Interviewer: The target is a NIPSNAP domain-containing protein from Sphingobium: MNEIPIAGRATQLKRYWIAPDRWDDYMRVWERIALIRRRCGFDIPFAYADRENSIFTWAISHDNFAEGAARYYADPERKTVSRTDYDPATGAYSIDASRSEGQAVEDYIVKAEIDFVTPVAVP

The starting binder is a nanobody, numbered sequentially along its chain: QVQLVESGGGLVQPRGSLRLSCAASGFTSTILNMSWYRQAPGKEREMVSTIDLMIGTTNYSDSVKGRFTISRDNAKNTVYLHMNSLKPEDTAVYYCNAVDFFGSPWGQGTQVTVSS

Co-folded model of the target and the binder:
């Protein structure tokens, strides 16, 4: 049995290193991305700023992560704030480097770590 | 110094099997997906298989469905293409591709030859 796709409720942890001079630009675009994520059915359990080290850490959760992702990447407003595209029919991500409309969030991120994580109950 | 290194190609008889590997190194950001493409002499490079490393979804071209399987080993940052029931028309250079937020580099390719 090879790799099994994500099933059921899933949480994705995101840690972004932000270009130090671009923090305010990043936050403005991120706020728009957060609204789009929520209307596509994602919860945002937390978002933390480490402004001194220029690191932004946040998470998104969804009961059907693949379906939520398909809605998110199809959202027209998302294309005004991101150059990353996703084709759910092929499972392929791509970067549209020529897309210059709006302000793309990737312009403000210098490094990204993204992992699926399992929540643990806190006593 | 992002690198993708393919291996495992070779000469095989029809109906035989091979496993290709692609080892990724030097990526500082999370890889979003990895794919196998192939290019036969005189033909355009075509998609063979893709794995979405975020969600785990796998996809295959119609020409390889049921015969090829893509998988990954997170501990080694490696993806595999398990090729079964090989046919002469599968003869090609097989290329690995990976995508992160910033680019989509390619490997150098590995030759697969299925004797007729």
């Amino acid at each position: 049995m090879n790799e099994i796709p994500i099933a059921g409720r899933a949480t994705q942890l995101k840690r972004y290193w932000i270009a130090p001079d671009r923090w305010d630009d990043y936050m403005r675009v991120w706020e728009r991305i957060a609204l789009i994520r929520r209307r596509c059915g994602f919860d945002i359990p937390f978002a933390y700023a480490d402004r001194e080290n220029s690191i932004f850490t946040w998470a998104i959760s969804h009961d059907n992560f693949a379906e939520g992702a398909a809605r998110y990447y199809a959202d027209p407003e998302r294309k005004t704030v991101s150059r990353t595209d996703y084709d759910p029919a092929t499972g392929a991500y791509s970067i549209d480097a020529s897309r210059s409309e709006g302000q793309a969030v990737e312009d403000y991120i210098v490094k990204a770590e993204i992992d699926f994580v399992t929540p643990v109950a806190v006593p | 110094q992002v690198q993708l290194v393919e291996s495992g190609g070779g000469l095989v008889q029809p109906r035989g099997s091979l496993r290709l590997s692609c080892a990724a190194s030097g990526f500082t950001s999370t890889i979003l997906n990895m794919s196998w493409y192939r290019q036969a002499p005189g033909k355009e490079r075509e998609m063979v298989s893709t794995i979405d490393l975020m969600i785990g979804t796998t996809n295959y071209s119609d020409s390889v469905k049921g015969r090829f399987t893509i998988s990954r080993d997170n501990a080694k940052n490696t993806v595999y293409l398990h090729m079964n029931s090989l046919k002469p028309e599968d003869t090609a250079v097989y290329y690995c591709n990976a995508v992160d937020f910033f680019g989509s580099p390619w490997g150098q390719g590995t030759q697969v030859t299925v004797s007729s």

Designer: All structures and outcomes here are computed rather than measured, with each edit judged at the predicted interface.

Interviewer: The first trial makes T30→Y in the binder's CDR1 and I51→R in CDR2. What do the old residues touch?

Designer: T30 hydrogen-bonds to the backbone of target A112 and I114 and packs against I114, while I51 grazes target E3. Predicted binding is reduced. R51 forms a salt bridge with E3, but binder R72 loses its own. Y30 gives up the hydrogen bond to I114, and binder S29 lets go of A112. The pair seems to swap one salt bridge for another while loosening CDR1.

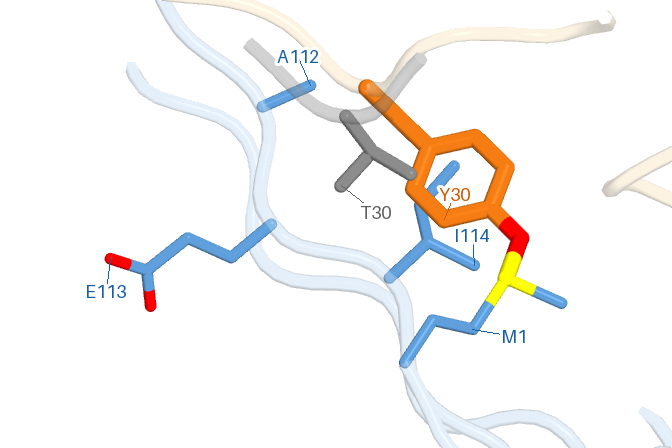
T30→Y near target A112, E113 and I114, with the old side chain gray, the new one orange and the target's residues blue. Here and below, any dashes link polar atoms that lie close in one sampled model; the text counts only contacts that most of the models share.

Interviewer: What about S29→M with T30→L?

Designer: The starting design remains the template, meaning the best so far. Its S29 packs against target A112 and hydrogen-bonds to that backbone, alongside T30. The pair is predicted to be strongly deleterious, and no reliable binding pose emerges. Both hydroxyls are gone, and an exposed strand backbone probably suits small polar side chains better than greasy ones.

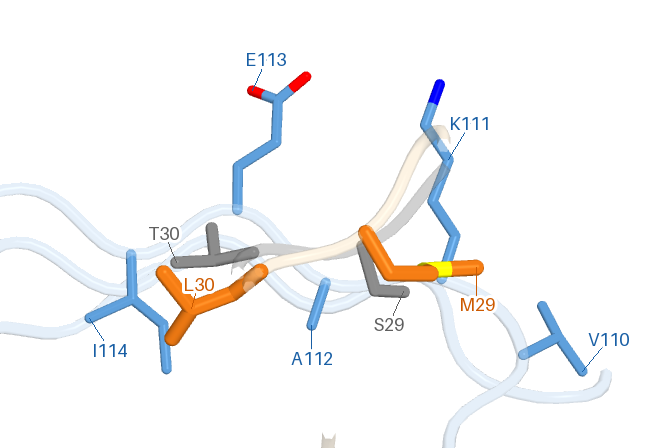
S29→M and T30→L beside target V110 through I114.

Interviewer: And T28→Y, one position earlier in CDR1?

Designer: T28 only brushes target K111 and A112. Predicted binding falls sharply. The tyrosine finds no stable partner, while binder I55 loses its backbone hydrogen bond to target I6 and F101 leaves target Y16. Local contacts don't explain so large a drop, though the distant changes suggest the binder sits differently.

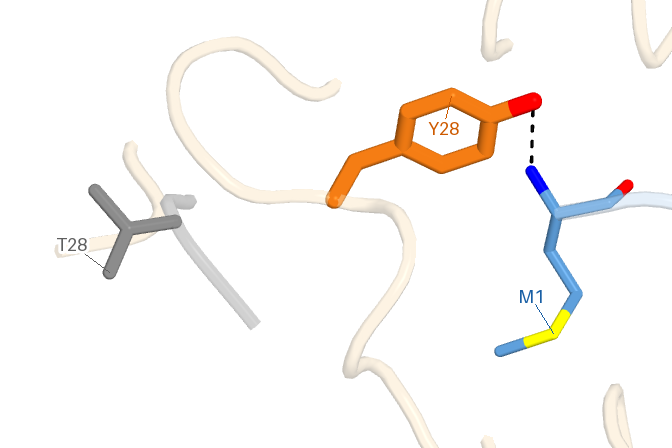
T28→Y near target M1, with the old binder laid onto the new pose.

Interviewer: How does T50→V fare together with V99→L?

Designer: T50, in CDR2, rests on target A92, and V99, in CDR3, on target Y93 and I95. These edits are predicted to be highly deleterious. The binder's placement becomes uncertain, leaving no contacts to interpret. Losing the hydroxyl at 50 or reshaping the side chain at 99 could each be responsible.

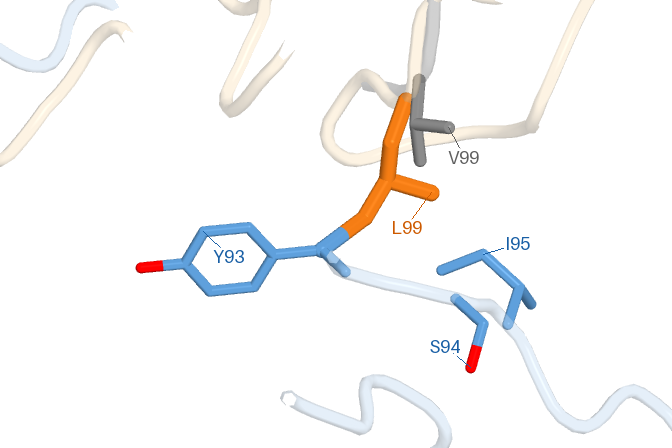
V99→L beside target Y93, S94 and I95.

Interviewer: Suppose CDR1 takes S29→T, T30→K and L32→V.

Designer: S29 and T30 hold the target strand at A112 and I114, and L32 leans on target Y93. Predicted binding is greatly reduced, with no dependable pose. A long lysine may be a poor substitute for a threonine tucked against backbone, but the other edits could matter as much.

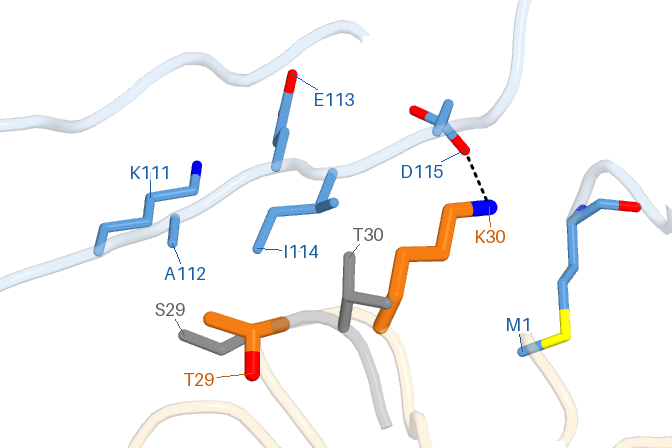
T30→K and S29→T along target K111 through D115.

Interviewer: What happens with S29→N and I55→V?

Designer: S29 bonds to target A112. I55, in CDR2, packs on target helix residues F65 and A66 and pairs its backbone with target I6. The predicted loss of binding is large. The pose shifts, N29 merely skims E113 and I114, V55 keeps only A66, and binder T30 loses its hold on the strand. Both edited sites loosen, so neither can take all the blame.

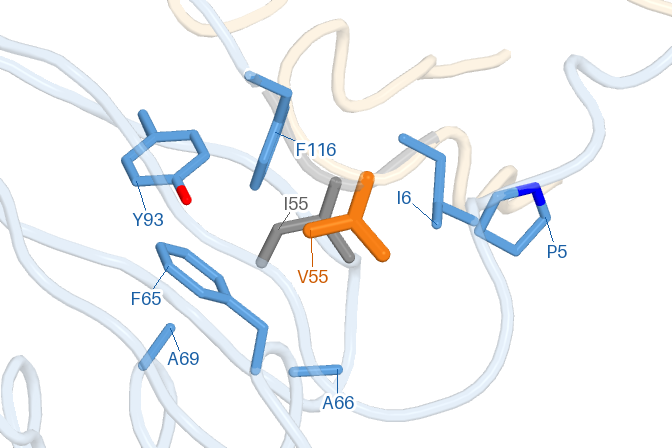
I55→V among target I6, F65, A66 and A69.

Interviewer: Take G56→S in CDR2, with D100→T and F102→Y in CDR3.

Designer: G56 lies lightly against target E3 and P5, D100 grazes target I95, and F102 packs on target I109 and V110. The combination is predicted to be severely deleterious, and the complex has no trustworthy arrangement. Perhaps the loop needs glycine's flexibility, or the tyrosine hydroxyl sits badly on a nonpolar patch.

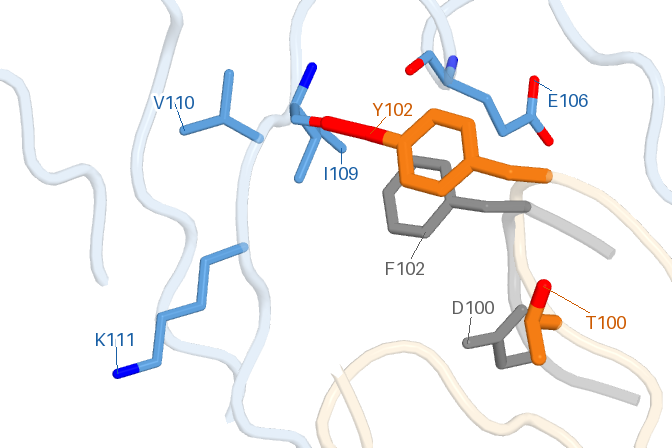
F102→Y and D100→T, with target E106, I109, V110 and K111.

Interviewer: And G56→S paired with D52→G?

Designer: D52 packs against target Y93, and G56 sits by the target's N-terminal stretch. Predicted binding drops steeply. G52 has no lasting contact, S56 just reaches target I4, and the hydrogen bonds from binder S29 to A112 and binder I55 to I6 disappear. Moving the glycine plausibly reshapes CDR2, besides removing a side chain that meets Y93.

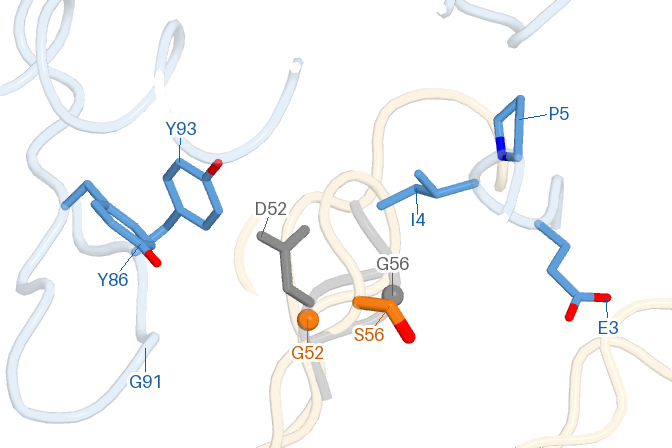
D52→G and G56→S near target E3, I4, P5 and Y93.

Interviewer: What do aromatic rings do, as S29→W and D52→F?

Designer: They replace the serine at target A112 and the aspartate at target Y93. Predicted binding is much reduced, and the binder settles into no convincing pose. I suspect these close polar contacts leave little room for rings, though the two effects can't be separated.

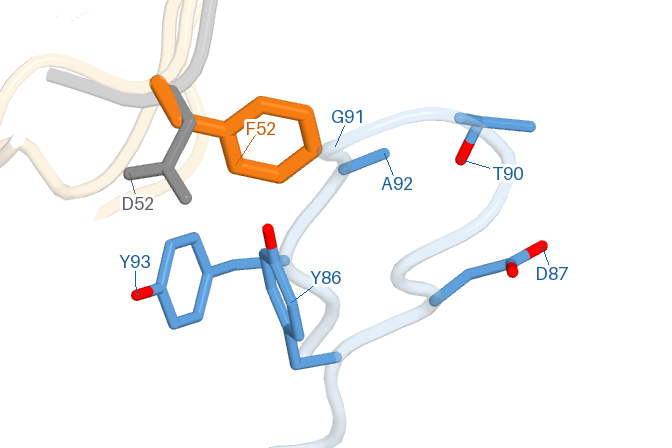
D52→F near target Y86 and Y93, with the variant laid onto the earlier design's pose.

Interviewer: How about L53→F in CDR2 with V99→Y in CDR3?

Designer: L53 has no consistent target contact, and V99 touches target Y93 and I95. This pair is predicted to be beneficial and becomes the template. F53 packs on target I4, and Y99 on target T84 and Y93. The pose shifts: the backbones of binder F53 and M54 hydrogen-bond to target Q12, binder N33 bonds to the backbone of target G91, and binder L32 moves from Y93 to I114. The rings probably fill space the smaller residues leave open, but the credit belongs to the pair.

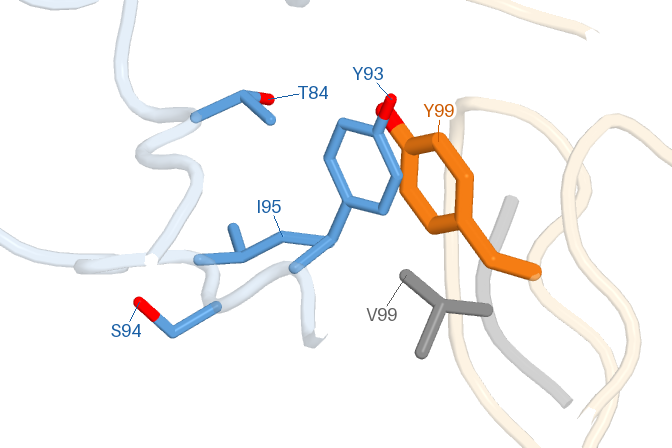
V99→Y beside target T84, Y93, S94 and I95.

Interviewer: On that template, what comes of S29→D, L32→F and I55→P?

Designer: S29 still bonds to target A112, L32 rests on target I114, and I55 now nestles among target A69, Y73 and Y86. The set is predicted to be strongly deleterious, with no credible pose. A charge beside the strand, a bulkier ring or a stiffened loop could each contribute.

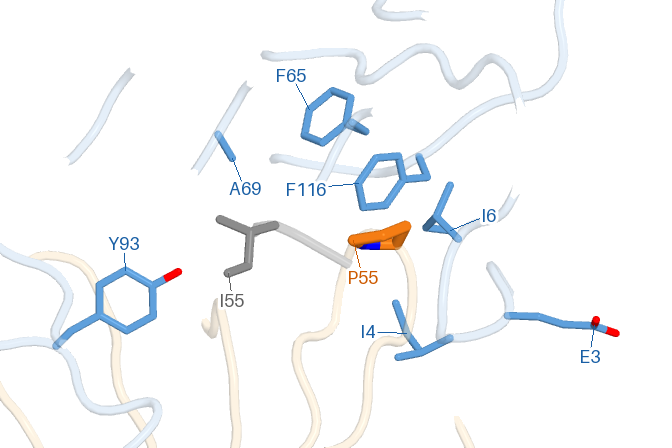
I55→P near target F65, A69 and Y93, with the variant laid onto the earlier design's pose.

Interviewer: And I55→P alone?

Designer: That tests just the isoleucine against target A69, Y73 and Y86. Predicted binding is again greatly reduced. P55 packs on target I4 instead, binder D52 loses its hydrogen bond and packing with target Y93, and binder F53 comes off I4. Proline likely cannot reach into the hydrophobic pocket, and its constrained backbone may displace its neighbors.

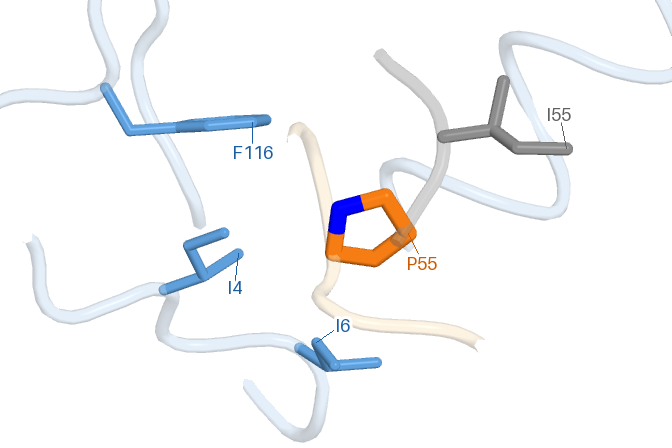
I55→P with target I4, I6 and F116, the old binder laid onto the new pose.

Interviewer: What about I55→A with S29→K?

Designer: The same pocket contact is at stake, along with the serine's bond to target A112. The pair is predicted to be deleterious. K29 makes a salt bridge with target D115, but binder T30 loses its bond to target I114, and A55 only skims the pocket. As with valine and proline, a smaller residue at 55 seems to underfill the site, and the salt bridge apparently doesn't compensate.

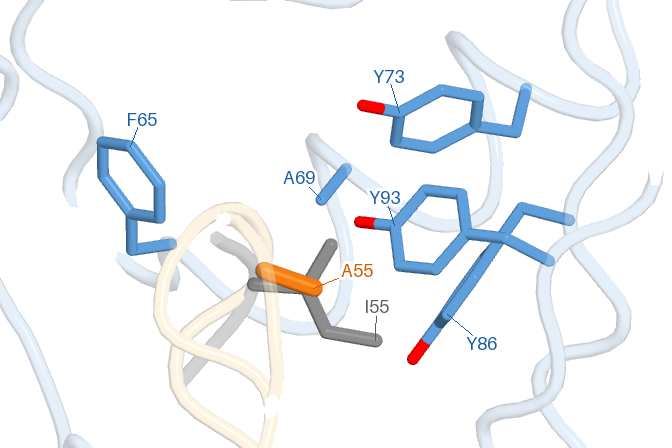
I55→A among target F65, A69, Y73, Y86 and Y93.

Interviewer: What does T58→A do in CDR2?

Designer: T58 makes only glancing contact with target I4 and P5. Predicted binding is reduced. A58 has no regular target contact, and binder M54 slips off target I114. Even a lightly engaged side chain may help seat this loop.

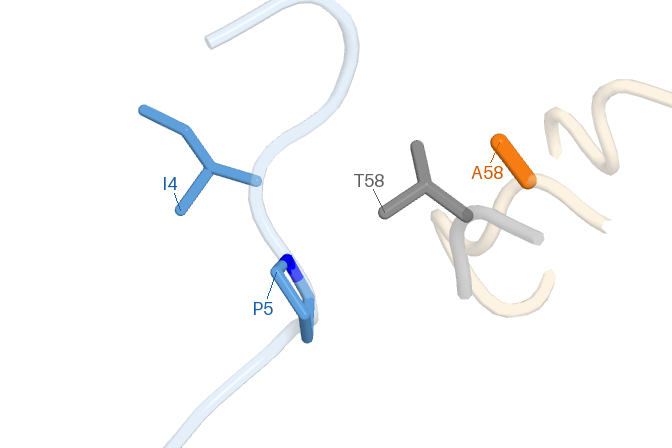
T58→A next to target I4 and P5.

Interviewer: Consider G56→Y and N59→I in CDR2, plus S104→W in CDR3.

Designer: All three touch lightly: G56 at target I4, P5, I6 and F116, N59 at target Y86 and G91, and S104 at target Y93. Together they are predicted to be deleterious. Y56 packs widely, on target I4, P5, A10, F65 and F116, but I59 remains loose, W104 finds no steady partner, and binder F101 leaves target I114. The contacts don't clearly explain the loss, although every trial replacing G56 has fared worse.

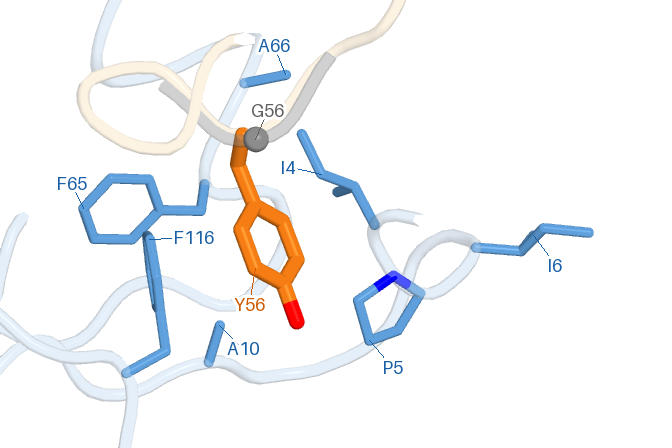
G56→Y amid target I4, P5, A10, F65 and F116.

Interviewer: And N59→L by itself?

Designer: The asparagine sits loosely by target Y86 and G91. Predicted binding is improved, and the edit joins the template. L59 packs against target E3, and binder T50 gains a hydrogen bond to the backbone of target T90. Leucine may cover this edge better than an amide with no bonding partner. The earlier isoleucine came with other edits, so it is no clean comparison.

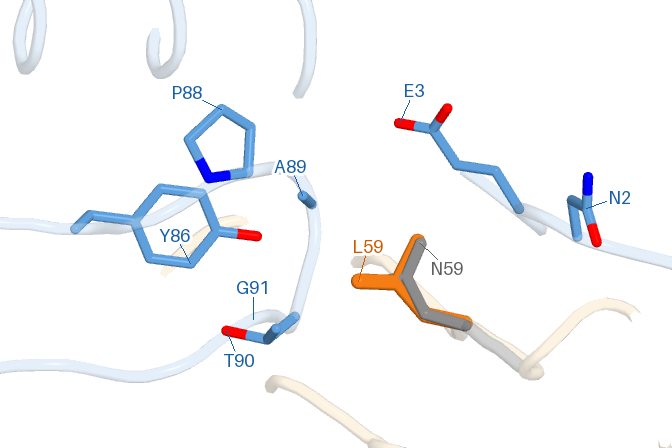
N59→L near target E3 and the stretch from Y86 to G91.

Interviewer: What follows from T57→I and T58→I in CDR2, with G103→K in CDR3?

Designer: T57 packs on target E3, T58 pairs its backbone with target I4, and G103 brushes target I95. The trio is predicted to be beneficial, and all three edits are carried forward. I58 packs on target I4 and P5 in place of that hydrogen bond, while I57 and K103 touch the target only lightly. Nonpolar packing at 58 is a plausible cause and fits the loss with alanine, but this trial doesn't isolate it.

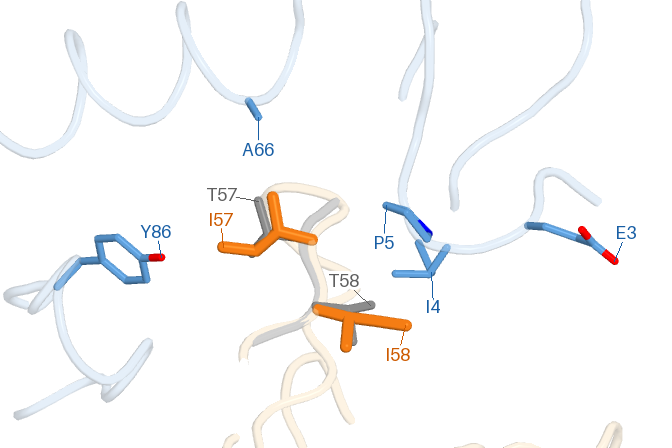
T57→I and T58→I with target E3, I4, P5, A66 and Y86.

Interviewer: How does S29→Y fare on this template?

Designer: S29 still packs on target A112 and bonds to its backbone. The edit is predicted to be deleterious. Y29 packs on target V110 and K111 and bonds to the backbone of V110, but binder T30 loses its bonds to A112 and I114, and binder F53 its bond to Q12. The larger residue seems to push CDR1 off the strand, which fits the losses in every trial replacing S29.

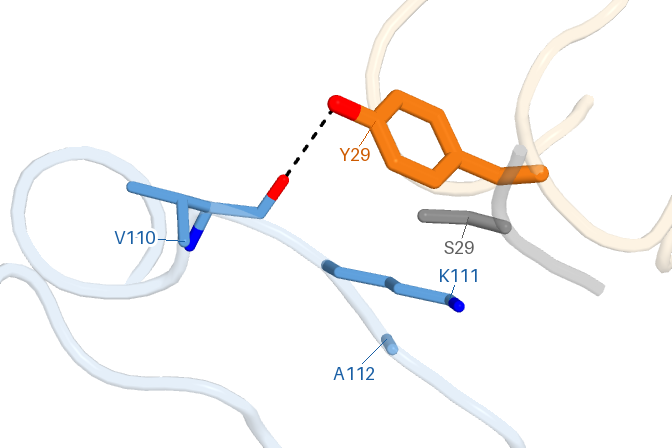
S29→Y beside target V110, K111 and A112.

Interviewer: Which design is best overall?

Designer: The one carrying L53→F, V99→Y, N59→L, T57→I, T58→I and G103→K. Its predicted binding is greatly improved over the start, and its interface is modelled with confidence.

Its sequence is: QVQLVESGGGLVQPRGSLRLSCAASGFTSTILNMSWYRQAPGKEREMVSTIDFMIGIILYSDSVKGRFTISRDNAKNTVYLHMNSLKPEDTAVYYCNAYDFFKSPWGQGTQVTVSS

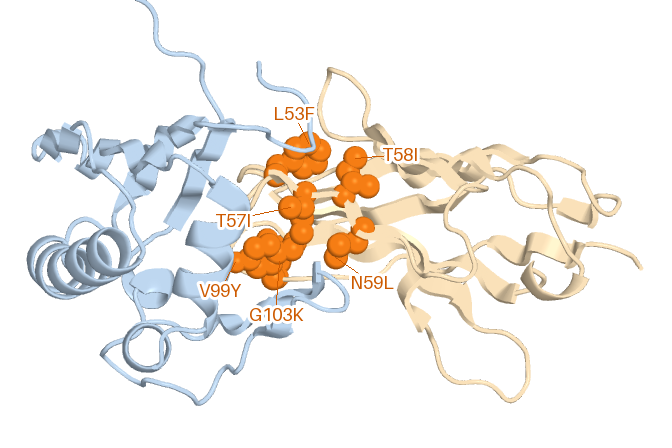
The whole final complex, with the target pale blue, the binder pale orange and side chains that differ from the start as orange spheres.

Interviewer: So what does this target want from a binder?

Designer: The predictions favor small hydroxyl residues, binder S29 and T30, against the target backbone at A112 and I114. Nearby, binder F101 and F102 cover the largely nonpolar surface from target I109 to I114. Around target Y93 they favor binder D52 and Y99, with N33 and T50 hydrogen-bonding to the backbone of target G91 and T90.

Elsewhere in CDR2 they favor hydrophobic side chains: I55 among target A69, Y73 and Y86, F53 on target I4, I58 on target I4 and P5, and L59, which ends up against target T90. Binder G56, whose backbone pairs with target I6, seems best left as glycine. Several of these preferences rest on grouped edits.

They disfavor bulk at binder positions 28 to 30, smaller residues or proline at 55, and alanine at 58. New salt bridges or packing are not predicted to pay when they cost CDR1 its hydrogen bonds to the target strand.